# Shaping a minibinder around a loop on a HEPN domain protein

The surface this binder covers is compact: a short loop carrying a tryptophan, plus the ends of the helices on either side. It belongs to a HEPN domain-containing protein from the PVC group of bacteria, and the binder is a helical miniprotein of 74 residues. Every structure and binding effect described here is computed, not measured.

Target sequence: MPPLPEDSSGRDSDMRKFAKVEWKRAWLSLESARQLSKSDPNSAASRAYYAVFHGLTAYFALQGKSFTKHTAIRSALHRDLVNTWILSSECGQTFDFLMDLRETGDYGGITQVTEDNANLAIEKANLFLDSIKAASKGLAAMKFTKK

Starting binder sequence: QSPEELANQEAALKVLERFVAGPGTPLSEDDVVALAKAIATPEGKEFLQDVQKNSPDPALVRAILREAYERAQQ

Predicted complex (target, then binder):
């Protein structure tokens, strides 16, 4: 469920709940990418991109920000996190690389993601999520209940 | 790049080199101004991103630049 308008006390609680859902999705997407890297590298690349997309969504949700477009969150990453020295420029390059690779894997026609590029995507996505976690006490404190 | 921009970049580099050589020194207001002048332009940001990447302690350099950026916004 996307964030809904509520009174100010309810909105902050909803944004934290949304951030927790998105942060869990980020790590689950990364694990899915690992499971797919050999058998379906195109899908693995897509999952690696969505790992970092959900990670950024969680980060910004804790700041009360949300985005409807992939290009808007990319712009916010560079403007608010990379250009402000919160994250390294490698984080910005990782996001751009994964965004481009996802497009190849999802829409590239006869062009396909290689297993080597899927493995690289997974490695870079993991490092990206570690960087986001290090930059946010709120995300670093999140715990997930096992089923 | 203008001579002023290059001088700002050199001053910022000297601040960063001093902190890498002796961590724990407080970041003075003069240090903040020197760093802020360099990061005020796209060329200065790119220069300092390269300095940070090639530093013996890239995480320390990024933390110093982040602190200077934040203090300059106040």
């Amino acid at each position: 469920m996307p964030p809904l308008p509520e009174d100010s006390s309810g909105r902050d609680s909803d944004m934290r709940k949304f951030a927790k859902v998105e942060w869990k999705r980020a790590w689950l997407s990364l694990e899915s990418a690992r499971q797919l890297s050999k058998s379906d590298p195109n899908s693995a690349a897509s999952r690696a991109y969505y790992a970092v997309f959900h990670g950024l969504t969680a980060y910004f949700a804790l700041q009360g920000k949300s985005f409807t477009k992939h290009t808007a969150i990319r712009s916010a990453l560079h403007r608010d996190l990379v250009n402000t020295w919160i994250l390294s420029s490698e984080c910005g390059q990782t996001f751009d690389f994964l965004m481009d690779l996802r497009e190849t894997g999802d829409y590239g026609g006869i062009t396909q993601v290689t297993e080597d590029n899927a493995n690289l995507a997974i490695e870079k996505a993991n490092l990206f999520l570690d960087s986001i976690k290090a930059a946010s006490k709120g995300l670093a404190a999140m715990k997930f209940t096992k089923k | 790049q203008s001579p002023e921009e290059l001088a700002n970049q050199e001053a910022a580099l000297k601040v960063l080199e001093r902190f890498v050589a002796g961590p724990g020194t407080p970041l003075s207001e003069d240090d903040v101004v020197a760093l802020a002048k360099a990061i005020a332009t796209p060329e200065g940001k790119e220069f300092l991103q390269d300095v940070q990447k090639n530093s013996p302690d890239p995480a320390l350099v990024r933390a110093i630049l982040r602190e200077a950026y934040e203090r300059a916004q106040q």

At the start, the target's Trp85 is surrounded by binder side chains: Ile39 from helix 2, Leu48 and Gln49 from helix 3, and Arg62, Leu65, Arg66 and Tyr69 from helix 4. Each trial makes a mutation in the baseline, meaning the best binder so far, and is judged against it.

## The pocket around the target's Trp85

The first trial changes tyrosine 69 to lysine, replacing a ring that rests against the target's Thr84 and Trp85. With this mutation, the complex is predicted to form less readily. The variant has no reliable placement on the target, so its contacts are unknown. A flexible, charged chain is probably a poor substitute for a broad aromatic face.

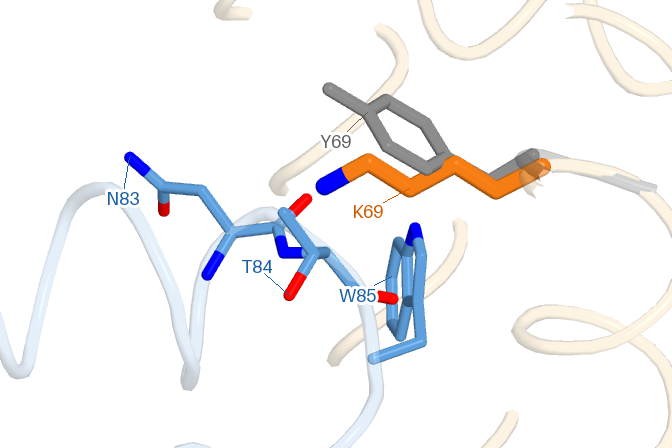
Tyrosine 69 to lysine, laid onto the baseline's pose, with the old side chain in gray, the new one in orange and the target's Asn83, Thr84 and Trp85 in blue. In every panel, a dashed line is a polar contact in that particular model; some don't hold up in repeat predictions, and the text doesn't count them.

On helix 2, isoleucine 39 to methionine alters another side chain that touches the target's Trp85. Predicted binding goes up, and Met39 joins the baseline. Methionine meets the same tryptophan, so the contacts alone do not explain the gain. Its longer, unbranched chain may mould itself better to the ring.

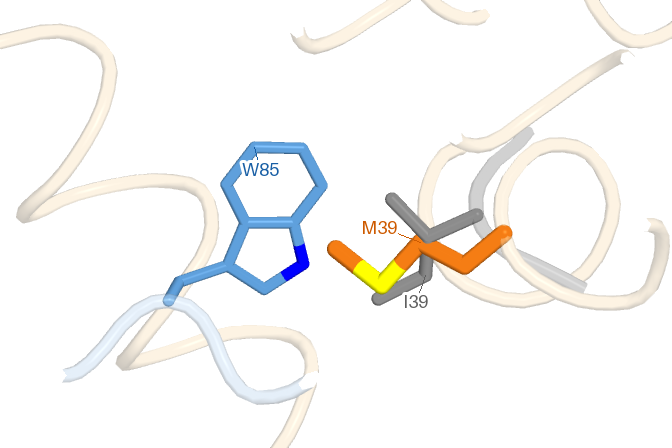
Isoleucine 39 to methionine, beside the target's Trp85.

Next is arginine 62 to tryptophan. In the baseline, this arginine lies against the target's Trp85 and Leu87 and hydrogen bonds to the backbone of Ile86. The modelled interaction is strongly disfavoured, so Arg62 stays. No dependable pose emerges, perhaps because a rigid, bulky ring cannot follow the loop as a slender arginine does.

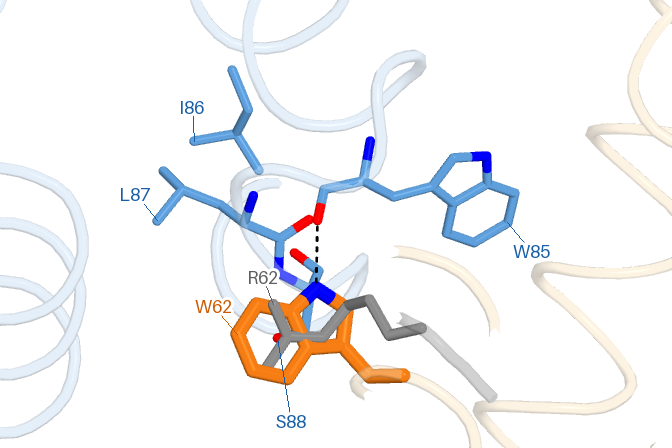
Arginine 62 to tryptophan, with the target's Trp85, Ile86, Leu87 and Ser88.

One turn along helix 4, arginine 66 to valine replaces a residue that hydrogen bonds to the backbone of the target's Thr84 and leans on Trp85 and Ile86. Predicted affinity is badly compromised, and the binder's position becomes uncertain. Valine is short and its side chain cannot donate a hydrogen bond, so it probably fills neither of the arginine's roles.

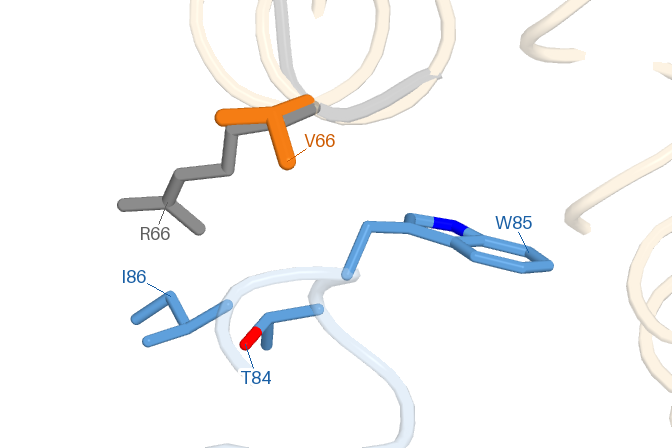
Arginine 66 to valine, overlaid on the baseline's pose near the target's Thr84, Trp85 and Ile86.

Leucine 65 to serine puts a small polar group where a hydrophobic one meets the target's Trp85. The complex is expected to form far less readily, and the model offers no trustworthy arrangement for it. Serine likely leaves a gap in the nonpolar wall around the tryptophan.

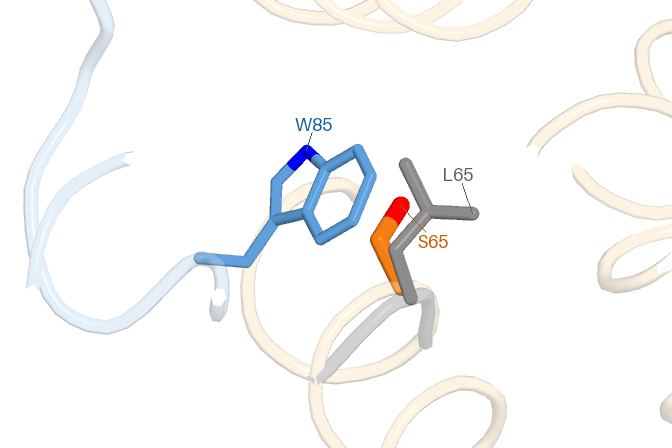
Leucine 65 to serine, next to the target's Trp85.

Leucine 65 to valine tests the same contact with a shorter hydrophobic residue. Computed binding falls sharply, again without a credible pose, and Leu65 stays. Being nonpolar seems insufficient here: the side chain may also need leucine's reach.

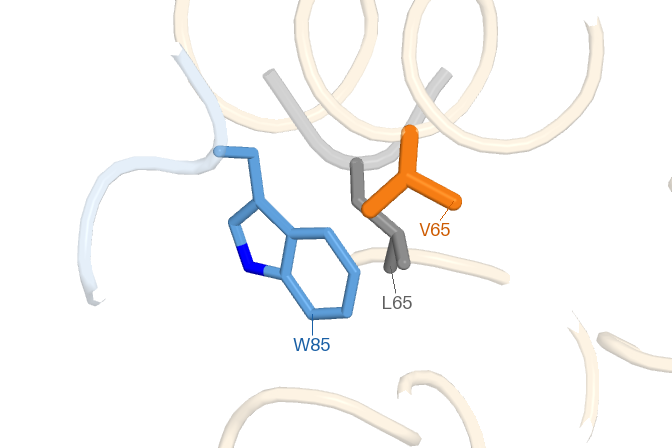
Leucine 65 to valine, next to the target's Trp85.

## The pocket rim and the target's backbone

On helix 3, glutamine 49 to histidine changes a residue in contact with the target's Trp85 and Ser89. The interaction is predicted to be favoured, and His49 is carried forward alongside Met39. Histidine keeps those neighbours, reaches the target's Val82 and hydrogen bonds to its backbone. The likely advantage is that its ring supplies a flat packing surface and a polar nitrogen in one compact group.

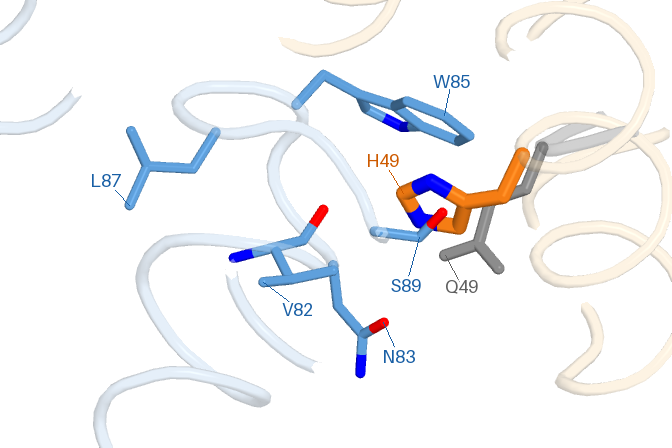
Glutamine 49 to histidine, with the target's Val82, Asn83, Trp85, Leu87 and Ser89.

Tyrosine 69 to threonine keeps a hydroxyl group but removes the ring lying against the target's Thr84 and Trp85. Modelled affinity suffers heavily. Threonine only grazes Trp85, and the effects spread: the binder's His49 and Arg66 lose their hydrogen bonds to the target's backbone, and its Lys45 loses a contact with the target's Asn83. The tyrosine may help seat the whole interface.

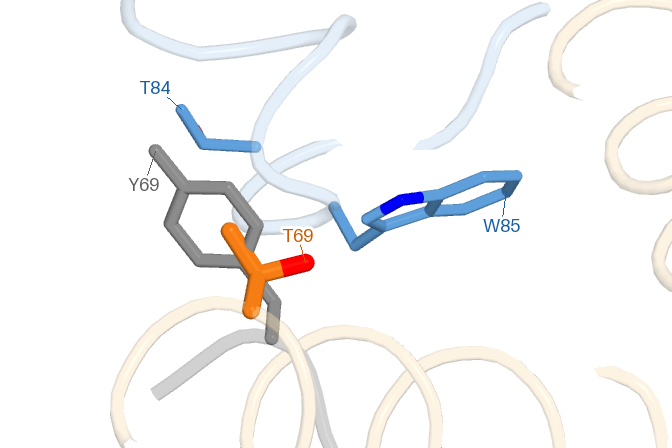
Tyrosine 69 to threonine, beside the target's Thr84 and Trp85.

Histidine 49 to leucine exchanges the ring that touches the target's Val82, Trp85 and Ser89 for a plain hydrocarbon. The complex is predicted to form much less readily, so His49 remains. Leucine still meets Val82 and Trp85 but gives up Ser89 and the backbone hydrogen bond, while the binder's Lys45 parts from the target's Asn83. New hydrogen bonds, from the binder's Gln52 to the target's Ser89 and from its Arg62 to the Trp85 backbone, do not compensate. Position 49 appears to need polar chemistry as well as bulk.

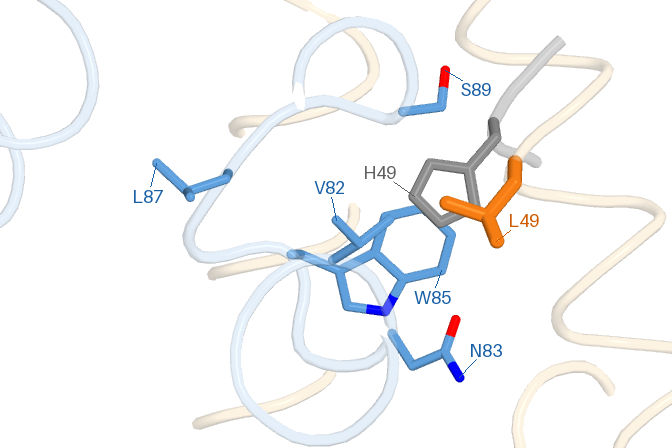
Histidine 49 to leucine, with the target's Val82, Asn83, Trp85, Leu87 and Ser89.

Tyrosine 69 to arginine offers the target's Thr84 and Trp85 a long chain with a flat, charged tip in place of the aromatic ring. Predicted binding is far below the baseline, and the variant cannot be placed with any certainty. Taken with lysine and threonine, this suggests that neither length nor a hydroxyl can stand in for the ring.

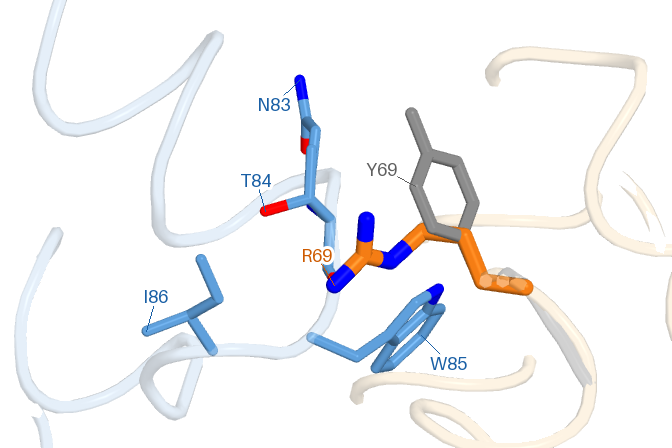
Tyrosine 69 to arginine, superimposed on the baseline's pose by the target's Asn83, Thr84, Trp85 and Ile86.

## Hydrophobic positions outside and inside the pocket

Valine 15 to isoleucine adds a carbon to a helix 1 residue that has no lasting contact with the target. The modelled interaction is essentially unaffected, and the baseline keeps Val15. Isoleucine does not engage the target either, which probably explains why the mutation matters so little.

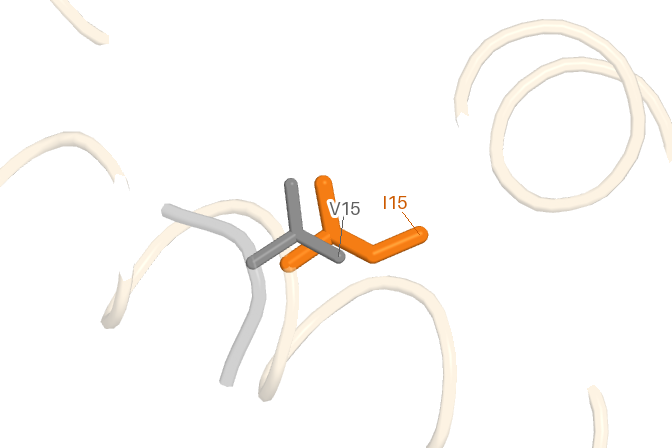
Valine 15 to isoleucine, with no target residue near enough to be drawn.

Leucine 65 to isoleucine preserves the size of the side chain against the target's Trp85 but moves its branch point. Predicted affinity is compromised. Isoleucine still touches the tryptophan, yet the binder's His49 and Arg62 lose their hydrogen bonds to the target's backbone, and its Lys45 leaves the target's Asn83. A small change of shape may be enough to shift how the loop sits.

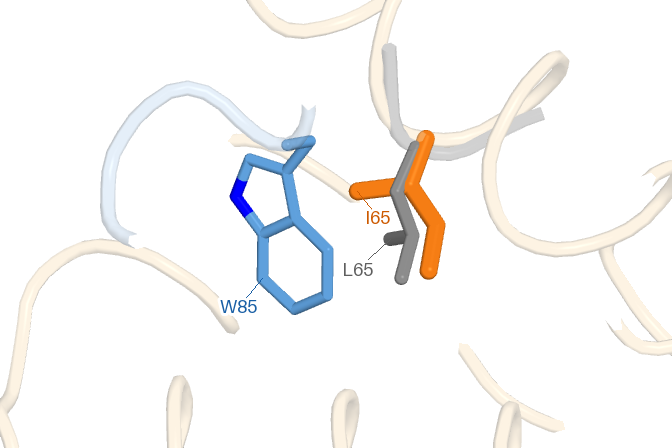
Leucine 65 to isoleucine, beside the target's Trp85.

Leucine 65 to valine returns, shortening that same neighbour of the target's Trp85 in a baseline that now includes His49. The complex is expected to form far less readily. This time valine is seen contacting the tryptophan, but the binder's His49 bond to the target's Val82 is gone, as is its Lys45 contact with Asn83. The tryptophan may have to move to meet a shorter residue, at the expense of the rim.

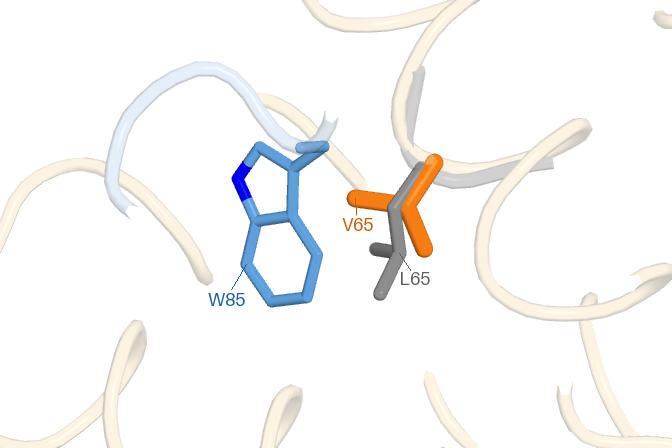
Leucine 65 to valine in the His49 baseline, beside the target's Trp85.

## Where helices 3 and 4 meet the loop and its flanks

Lysine 53 to isoleucine changes a helix 3 residue lying against the target's Glu90. Computed binding goes down, and Lys53 stays. Isoleucine maintains the contact, and the binder's Gln52 gains a hydrogen bond to the target's Ser88. The likely cost is the loss of a positive charge beside a negative glutamate.

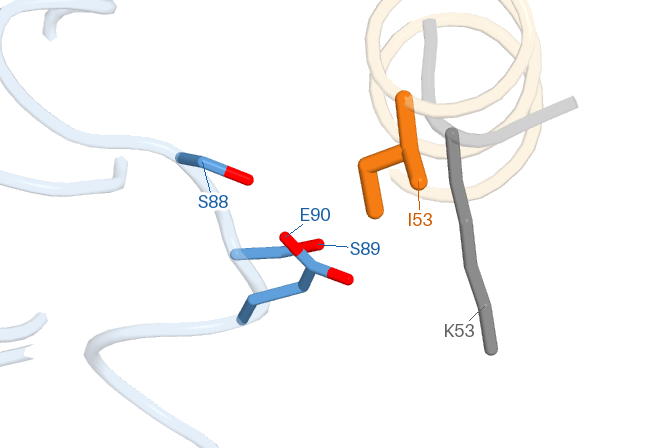
Lysine 53 to isoleucine, with the target's Ser88, Ser89 and Glu90.

Earlier in the same helix, lysine 45 to asparagine shortens the side chain that rests on the target's Asn83. The interaction is predicted to be disfavoured, so Lys45 is retained. The new asparagine merely brushes the target's Asn83 and Trp85, suggesting that it takes lysine's length to span this gap.

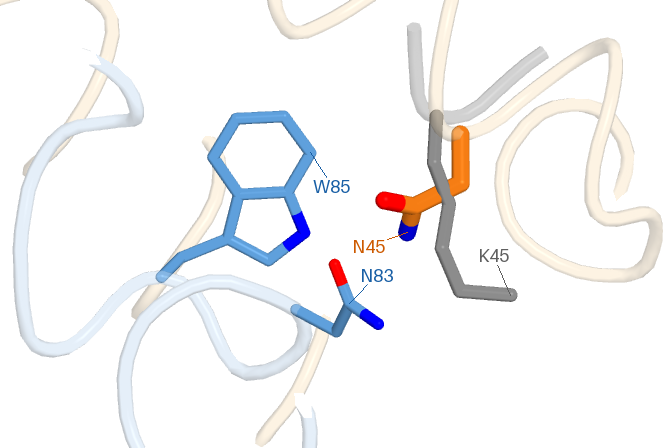
Lysine 45 to asparagine, near the target's Asn83 and Trp85.

Arginine 66 to isoleucine places a branched hydrocarbon where the binder touches the target's Trp85 and Ile86 and hydrogen bonds to the Thr84 backbone. Modelled affinity is severely reduced, and no convincing pose is found. Isoleucine, like valine, lacks arginine's reach and polar tip, and either could be the reason.

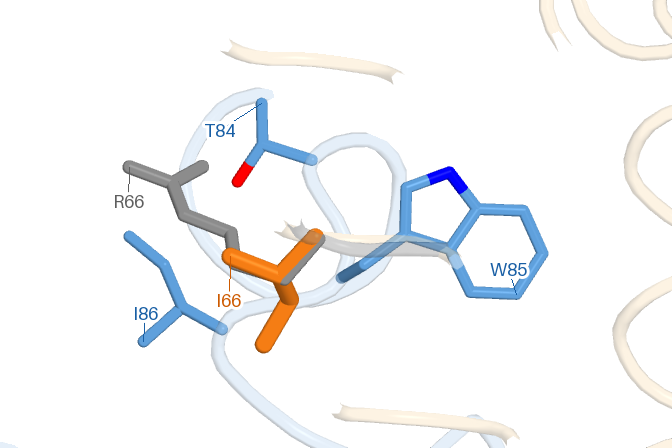
Arginine 66 to isoleucine, laid onto the baseline's pose by the target's Thr84, Trp85 and Ile86.

Leucine 65 to phenylalanine brings a larger, aromatic side chain to the contact with the target's Trp85. The complex is predicted to form less readily, leaving Leu65 in place. The ring does meet the tryptophan, and the binder's His49 gains a hydrogen bond to the backbone of the target's Ser89. However, the binder's Lys45 loses the target's Asn83, and its Arg62 loses the bond to the Ile86 backbone. With smaller and differently branched residues also faring worse, this spot seems to select for leucine's shape.

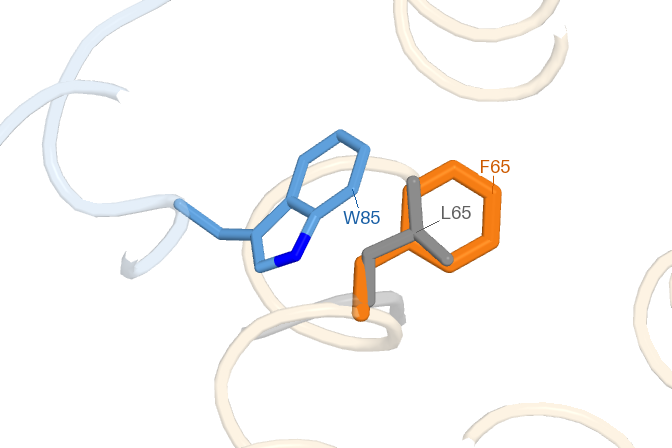
Leucine 65 to phenylalanine, beside the target's Trp85.

Glutamine 52 to alanine trims a helix 3 residue that only skims the target's Ser88 and Ser89. Predicted binding rises, and Ala52 enters the baseline. Alanine makes no consistent contact itself, but its neighbours do more: the binder's Lys45 reaches the target's Trp85, and its His49 touches Ser88 and hydrogen bonds to the Ser89 backbone. Meanwhile the binder's Arg62 lets go of the target's Trp85, Leu87 and Ile86 backbone. Removing a loosely engaged side chain may let helix 3 settle closer, outweighing the losses on helix 4.

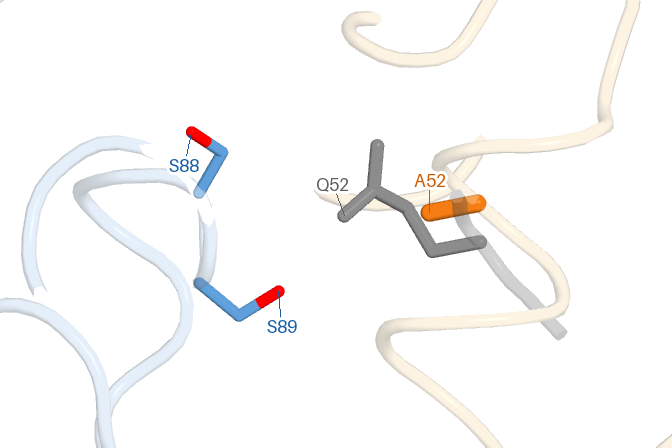
Glutamine 52 to alanine, near the target's Ser88 and Ser89.

## The interface as a whole

The best design combines isoleucine 39 to methionine, glutamine 49 to histidine and glutamine 52 to alanine. It is predicted to bind far better than the starting design, and its interface is modelled with confidence.

Final binder sequence: QSPEELANQEAALKVLERFVAGPGTPLSEDDVVALAKAMATPEGKEFLHDVAKNSPDPALVRAILREAYERAQQ

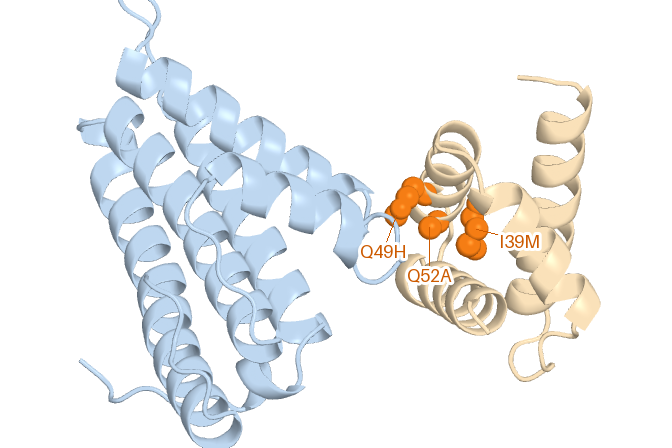
The whole final complex, with the target in pale blue, the binder in pale orange and the changed side chains Met39, His49 and Ala52 as orange spheres.

Above all, the predictions favour a close-fitting pocket for the target's Trp85, lined by the binder's Met39, Leu48, Leu65 and Tyr69. Methionine is preferred to isoleucine at 39, leucine to every alternative tried at 65, and the tyrosine ring to small or charged residues at 69. Leu48 is never varied, so its tolerance is unknown.

Around that pocket, they favour polar side chains that reach the target's backbone and flanks. The binder's His49 hydrogen bonds to the backbone at the target's Val82 and Ser89, and its Arg66 does so at Thr84. Long lysines suit the edges, with the binder's Lys45 lying along the target's Asn83 and Trp85, and its Lys53 forming a salt bridge with Glu90. At binder position 52, a small alanine does better than glutamine, even without a steady contact of its own.

On the binder, the predictions argue against shrinking or reshaping Leu65, removing the ring at 69, shortening Lys45 or putting tryptophan at 62. They also disfavour branched hydrophobic residues at 49, 53 and 66, where this target appears to want a hydrogen bond or a complementary charge along with the packing.